Interviewer: The target is N-(5'-phosphoribosyl)anthranilate isomerase, an enzyme of tryptophan biosynthesis, from unclassified Gammaproteobacteria.

Its sequence: MAKGNRRTRVKFCGITRSEDAEVASQLGVDAVGFVFYSRSPRAISAEVAAKVSKCLSPFVTKVGLFVNADPKVVRATLKRCKLDLLQFHGDETEGYCQQFDVPYTKAIRHQSQSATLAEIGSFGSSLGVLLDTYEAGRYGGTGQAFDWDDIPKFNHPLILAGGLTPDNVASAIRQVAPMAVDVSGGVEKAPGEKDFDKMVRFLEAVKSADNDLAKVD

The starting design, an 88-residue minibinder: SLRKRFRKGLAEARKAIEFMLEKAREFDDDDLQALLIQNLQSYVQMKALKHEVERRGDDEDDDEDDREFQSLYRQFKRVLKTFRRKVQ

Predicted starting complex, target first:
Amino acid sequence: MAKGNRRTRVKFCGITRSEDAEVASQLGVDAVGFVFYSRSPRAISAEVAAKVSKCLSPFVTKVGLFVNADPKVVRATLKRCKLDLLQFHGDETEGYCQQFDVPYTKAIRHQSQSATLAEIGSFGSSLGVLLDTYEAGRYGGTGQAFDWDDIPKFNHPLILAGGLTPDNVASAIRQVAPMAVDVSGGVEKAPGEKDFDKMVRFLEAVKSADNDLAKVD
Amino acid sequence: SLRKRFRKGLAEARKAIEFMLEKAREFDDDDLQALLIQNLQSYVQMKALKHEVERRGDDEDDDEDDREFQSLYRQFKRVLKTFRRKVQ
Repeated sequence: MAKGNRRTRVKFCGITRSEDAEVASQLGVDAVGFVFYSRSPRAISAEVAAKVSKCLSPFVTKVGLFVNADPKVVRATLKRCKLDLLQFHGDETEGYCQQFDVPYTKAIRHQSQSATLAEIGSFGSSLGVLLDTYEAGRYGGTGQAFDWDDIPKFNHPLILAGGLTPDNVASAIRQVAPMAVDVSGGVEKAPGEKDFDKMVRFLEAVKSADNDLAKVD
Repeated sequence: SLRKRFRKGLAEARKAIEFMLEKAREFDDDDLQALLIQNLQSYVQMKALKHEVERRGDDEDDDEDDREFQSLYRQFKRVLKTFRRKVQ
């Protein structure tokens, strides 16, 4: 069996500045996230996202994050900014998520194994699900981690998020072996402002964990 | 040792990039942005070289690898010097 072929994908969410997009792109991140939810400290307009997107290499996936948005707002955003993937982070139904003719992922708050499995099953049309730590009045990106041992096994692509940092992401990957990891606050110096050193260290930790998992199998 | 020199050079380059990012945000200047991009690219190349040396595990090409790293680092320092003059 060949060693060293595991590669966990990495998304940096909450990109607000052209410099941070340029860093993410040059460091080889797989995806960036733009937040279109006005209550987030990381929120940006579609016009700013379009400008920032010009700093990305063509193979970086551009993900738009929405929370319970009016469908007209989502459609207007799509007209102004070329997004590759939609991330629905609120209480959206599968029917709501399917109406835009753009692939999507659904964020799911982990509560219990049975509740989480049932909710995952409700989004079979998604390209994957994102498990994140929920706080009242806030959706994702808080830097608070949840119990990775409690995550149920399932066959849908898993994006692990919530409380990830350069210091804990390797452990999370070793325990969960997700398809991807998603980080926002854990690589920031302030909300919406990425920290270069933390971005570098995060990616190094992911690579280290991938090497460890390849040796086990 | 070669690994210690690479690690030290990369640590210094990382700090310089943090400075460049701070100043590029402060100034709305296309020339500063271009210099920042050049040094991000040089930094990535230096990291790739360090990784390859560590993966290979032998020291047969250490002198050539050191020369390549030092060439990248000199280019990095030239760009940084130009950047600093522009922000003063």

Where does the binder sit?

Designer: Its first two helices lie against a mostly helical site. Binder residues Ile17, Leu21, Leu40 and Tyr43 gather around the target's Phe196, with both leucines also reaching its Val23. The target's acidic Glu19, Glu22, Asp197 and Glu204 border this hydrophobic patch. All structures and outcomes here are computed, not measured.

Interviewer: Each candidate builds on the best design so far, the reference. Where does G9K with L21P stand?

Designer: Far behind in predicted binding. Binder Gly9 has no steady contact, but Leu21 rests against the target's Glu19, Val23 and Phe196. The candidate cannot be reliably placed. Proline probably disrupts the first helix, though the two changes are not separated.

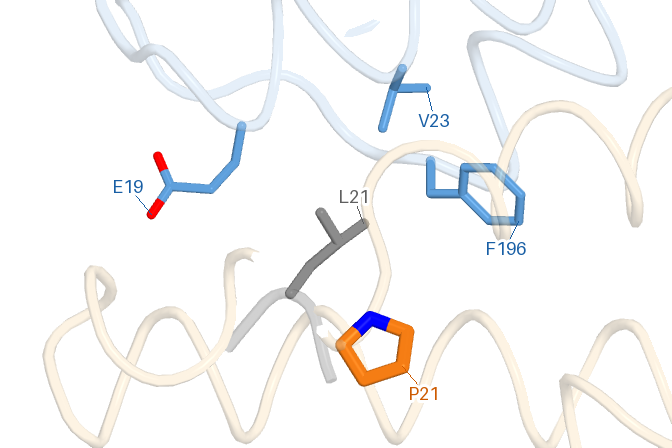
L21P laid onto the reference pose, with the old side chain gray, the new one orange, and target Glu19, Val23 and Phe196 blue. The close-ups each come from a single predicted structure, whose polar contacts are dashed; the text goes by what most predictions agree on, which may be fewer bonds.

Interviewer: Is I37R expected to keep, gain or lose binding?

Designer: Likely to gain a great deal, and it becomes the reference. Isoleucine only leans on target Glu22, whereas arginine keeps that packing and adds a salt bridge, which plausibly suits this acidic edge. Elsewhere, binder Asp28 pairs with target Lys51, and binder Gln41 meets target Gln26.

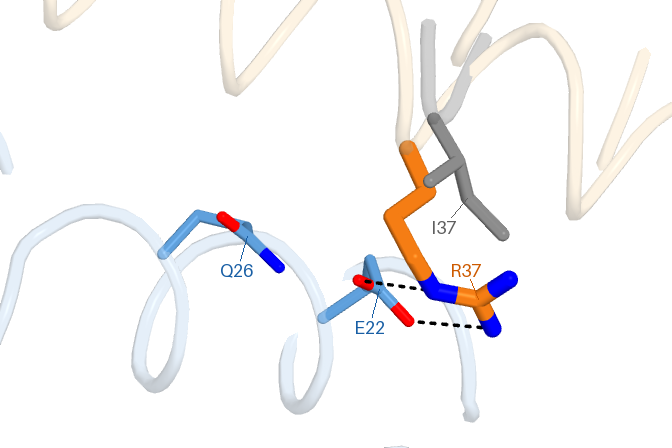
I37R beside target Glu22 and Gln26.

Interviewer: What's the predicted effect of V53A?

Designer: Negative. Neither valine nor alanine at this second-helix position steadily touches the target. The binder's new Asp28 and Gln41 contacts disappear, but the local contacts do not explain why.

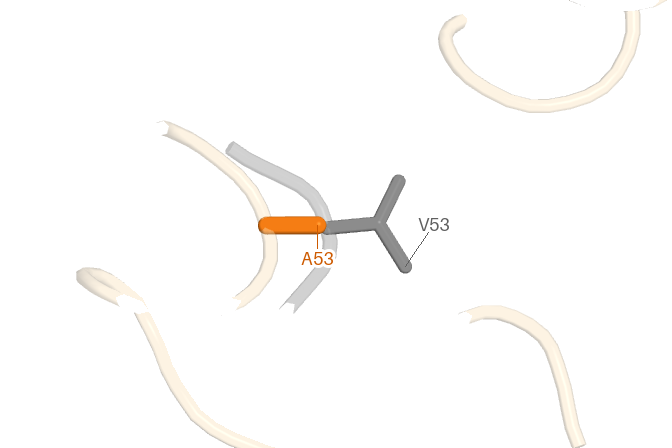
V53A, with no target residue near enough to draw.

Interviewer: Does R14H with K47L retain, exceed or fall short of the reference's binding?

Designer: It is predicted to fall short. Binder Arg14 and Lys47 form salt bridges with target Asp197 and Glu204, respectively, and both are lost. The histidine finds no steady partner, while the leucine settles against target Phe196, Asp197 and Val200. The binder shifts, and its Ile17 leaves the aromatic ring. Those charge pairs may help hold it in position.

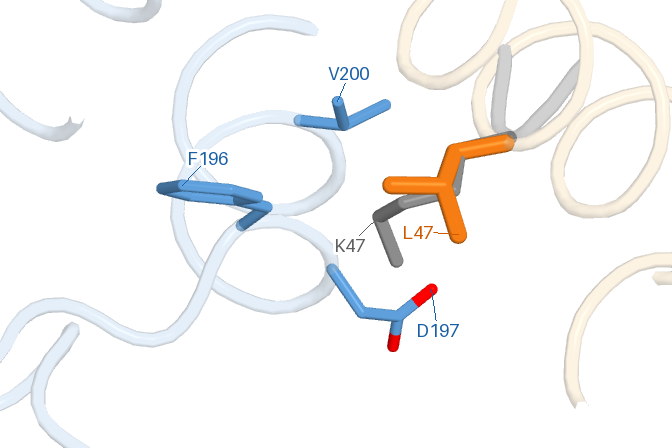
K47L near target Phe196, Asp197 and Val200, with the old binder laid onto the new pose.

Interviewer: Where does L21V with R37L stand?

Designer: Far behind in the prediction, with no dependable placement. Valine has less reach toward the hydrophobic patch, and leucine cannot form a salt bridge with target Glu22. Either could be responsible.

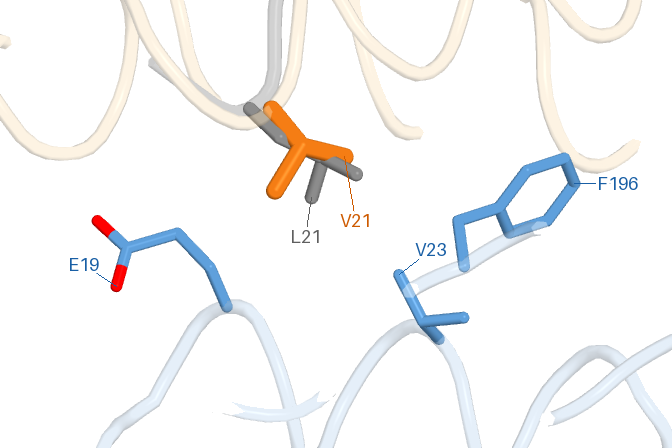
L21V with target Glu19, Val23 and Phe196.

Interviewer: Should L21V with K47Y keep, gain or lose binding?

Designer: Likely to lose heavily. Binder Val21 still touches target Glu19 but no longer reaches Val23 or Phe196. The tyrosine lies against target Glu204 without lysine's salt bridge. Lost hydrophobic packing and lost charge pairing may both contribute.

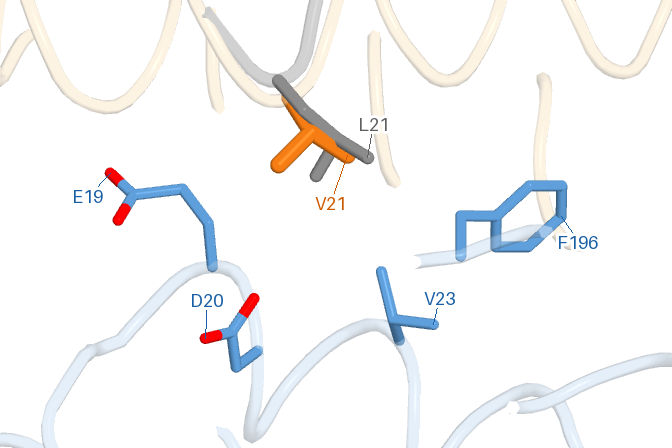
L21V among target Glu19, Asp20, Val23 and Phe196.

Interviewer: What's the computed effect of H51Q with Y73R?

Designer: Neutral, so neither change is kept. Binder His51 only grazes target Lys207, and glutamine makes a hydrogen bond there, apparently to little benefit. Position 73, on the binder's third helix, has no steady target contact with either side chain.

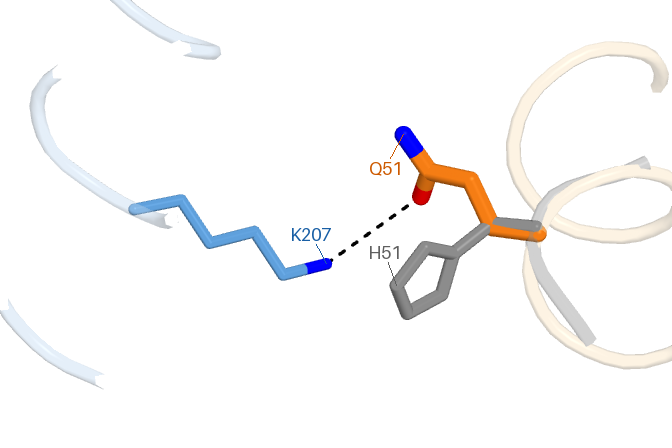
H51Q next to target Lys207.

Interviewer: Does I17V with K47H retain, exceed or fall short of the reference?

Designer: It falls far short in predicted binding. The smaller valine still meets target Phe196, and histidine hydrogen-bonds to target Glu204. Being mostly uncharged, histidine may be a poor substitute for lysine, but the contacts do not fully explain so large a drop.

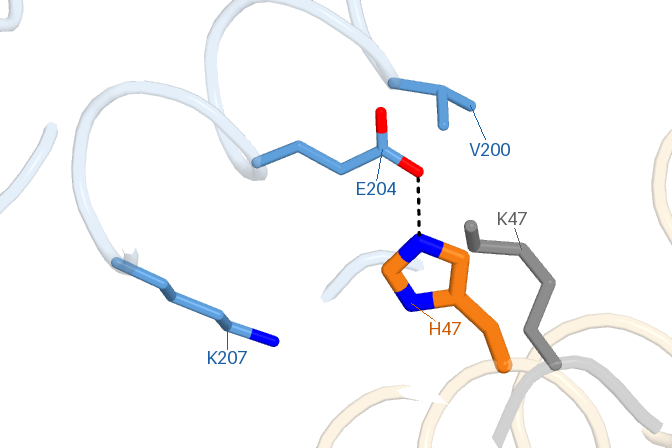
K47H near target Val200, Glu204 and Lys207.

Interviewer: Where does L21M with L40F stand?

Designer: Far behind, as modelled, and its position on the target is uncertain. In the reference, both binder leucines touch target Val23 and Phe196. A longer methionine or a bulkier phenylalanine could upset that fit, and this pair cannot tell us which.

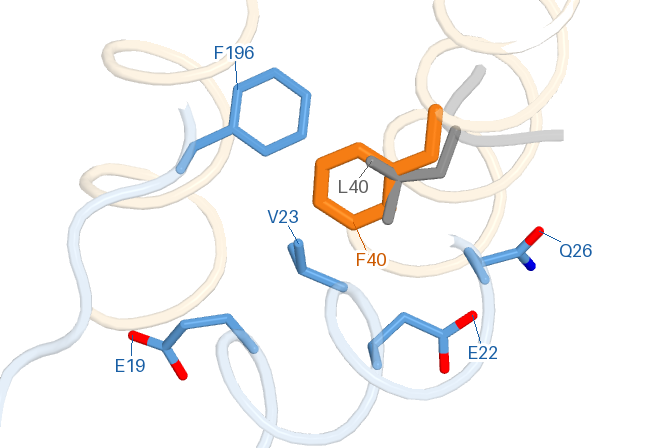
L40F with target Glu19, Glu22, Val23, Gln26 and Phe196.

Interviewer: Is I17Y with Q41W expected to keep, gain or lose binding?

Designer: Likely to lose a great deal. Binder Ile17 normally rests on target Phe196, and binder Gln41 on target Gln26. With large aromatic rings at both positions, no convincing arrangement emerges, perhaps because they crowd the interface.

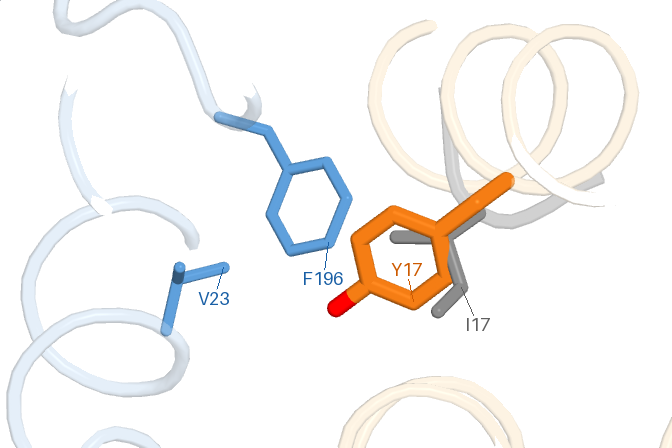
I17Y beside target Val23 and Phe196.

Interviewer: What's the predicted effect of L40F alone?

Designer: Strongly negative. Binder Leu40 fits among target Glu22, Val23, Gln26 and Phe196, and phenylalanine leaves the binder without a reliable placement. The space seems too tight for a rigid ring. This change alone could account for the earlier result with L21M.

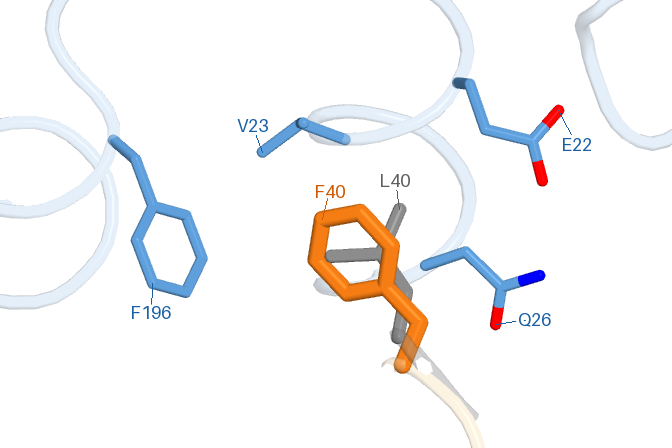
L40F among target Glu22, Val23, Gln26 and Phe196.

Interviewer: Does L21V with L36V retain, exceed or fall short of the reference?

Designer: It is predicted to fall far short, with no trustworthy pose. Binder Leu36 merely brushes target Glu19, so shortening the more central Leu21 is the likelier cause. Valine also favors helices less than leucine does, which could matter at either position.

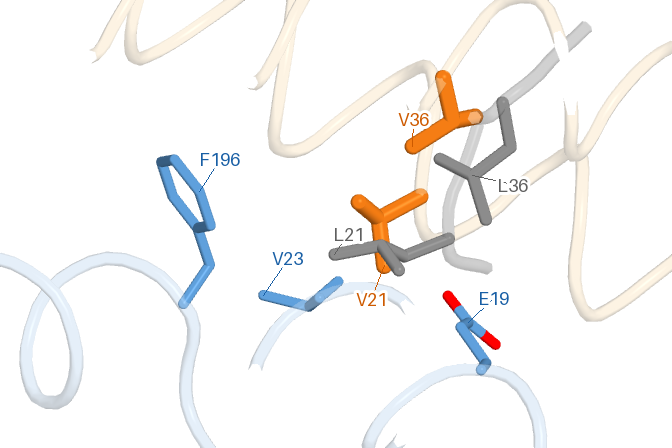
L21V and L36V with target Glu19, Val23 and Phe196.

Interviewer: Where does R14H with L21M stand?

Designer: Ahead in predicted binding, so both join I37R in the reference. Methionine keeps leucine's contacts with target Glu19, Val23 and Phe196, and its flexibility may improve the fit. Histidine gives up arginine's salt bridge but this time packs against target Phe196 and Asp197. An unfavorable approach between binder Glu18 and target Asp195 also disappears. Neither change can take the credit alone.

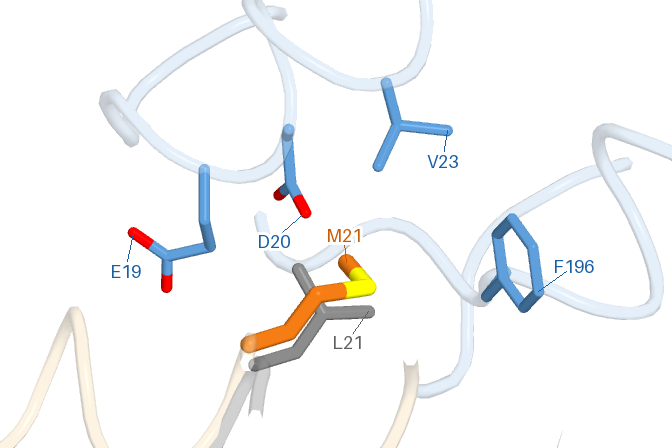
L21M facing target Glu19, Asp20, Val23 and Phe196.

Interviewer: Should R25E with K47L keep, gain or lose binding?

Designer: Likely to lose heavily. Binder Arg25 sits near the like-charged target Arg17, but also forms a salt bridge with target Glu19. Glutamate holds on to neither. Leucine again trades the bridge to target Glu204 for packing around Val200, and the binder shifts, pulling its His14 and Ile17 off target Phe196. Both K47L candidates move, which suggests the lysine helps set the pose.

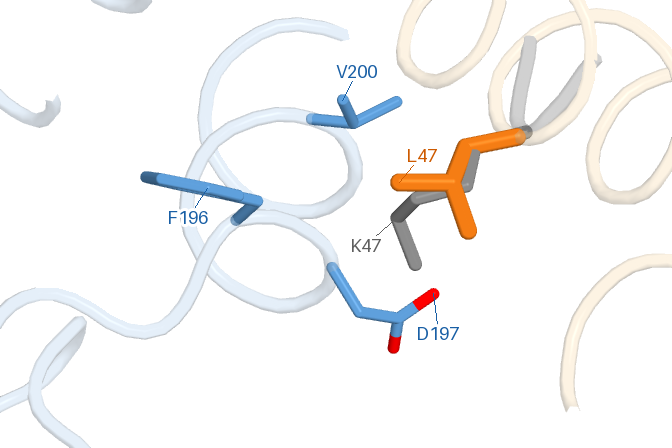
K47L by target Phe196, Asp197 and Val200, with the old binder superimposed on the new pose.

Interviewer: What's the computed effect of R25N with R37Y?

Designer: Strongly negative. Asparagine keeps contact with target Glu19, including a backbone hydrogen bond, while tyrosine only skims target Gln26. The salt bridges to target Glu19 and Glu22 are gone, and binder Met21, Leu40 and Gln41 lose some packing. This edge appears to prefer positive partners.

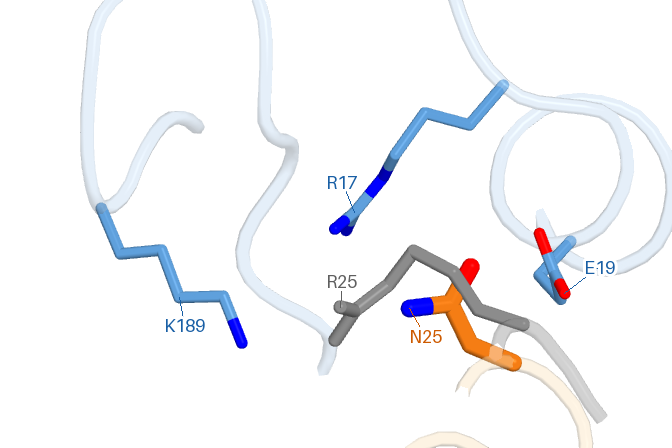
R25N near target Arg17, Glu19 and Lys189.

Interviewer: Does L2Q with A24V retain, exceed or fall short of the reference?

Designer: It exceeds it in predicted binding, and both changes are kept. Binder position 2 has no steady target contact before or after. Valine, unlike alanine, lightly touches target Glu19, and binder Gln33 gains a hydrogen bond to target Glu22. The helices may settle more favorably, but these small differences do not show which change helps.

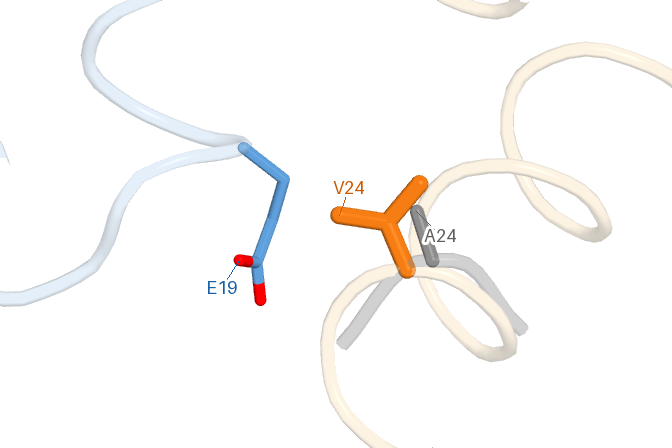
A24V beside target Glu19.

Interviewer: Where does M21H with Q41S stand?

Designer: Far behind in the prediction, with no credible placement. Histidine puts a polar ring where methionine meets target Val23 and Phe196, and serine may be too short to reach target Gln26 as glutamine does. Either could do harm.

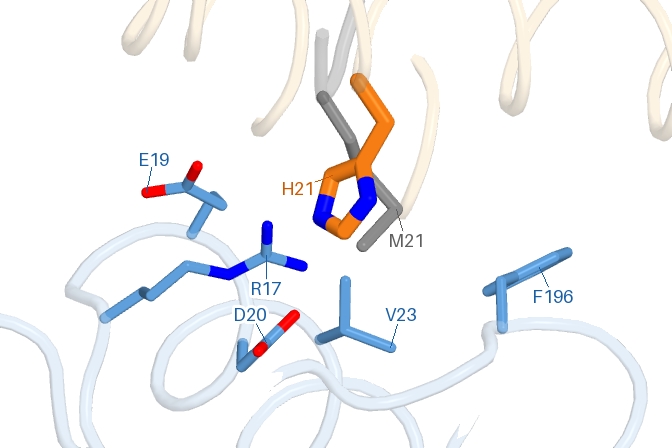
M21H with target Arg17, Glu19, Asp20, Val23 and Phe196.

Interviewer: Which design ranks best overall?

Designer: The one carrying L2Q, R14H, L21M, A24V and I37R. Its predicted binding is far better than the starting design's, and its interface is modelled with confidence.

Its sequence: SQRKRFRKGLAEAHKAIEFMMEKVREFDDDDLQALLRQNLQSYVQMKALKHEVERRGDDEDDDEDDREFQSLYRQFKRVLKTFRRKVQ

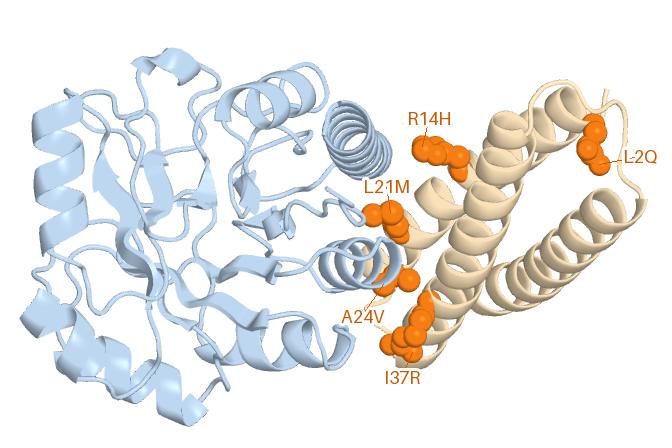
The final complex, with the target pale blue, the binder pale orange, and side chains that differ from the start as orange spheres.

Interviewer: What does this target want from a binder?

Designer: The predictions favor a closely fitted hydrophobic center. Binder His14, Ile17, Met21, Leu40 and Tyr43 surround target Phe196. Position 21 suits methionine or leucine, which reach both that ring and target Val23, and position 40 prefers leucine to phenylalanine.

Around the center, they favor long, positive side chains facing the target's acids. Binder Arg37 against target Glu22 is the clearest case, since its benefit appears as a single change. Binder Lys47 by target Glu204, and binder Arg25 by target Glu19, also look worth keeping.

The predictions argue against removing those charges, putting valine, proline or histidine at binder position 21, or resizing Ile17, although that evidence comes from paired changes. They also favor keeping binder Val53 over alanine, even though it has no steady contact with the target.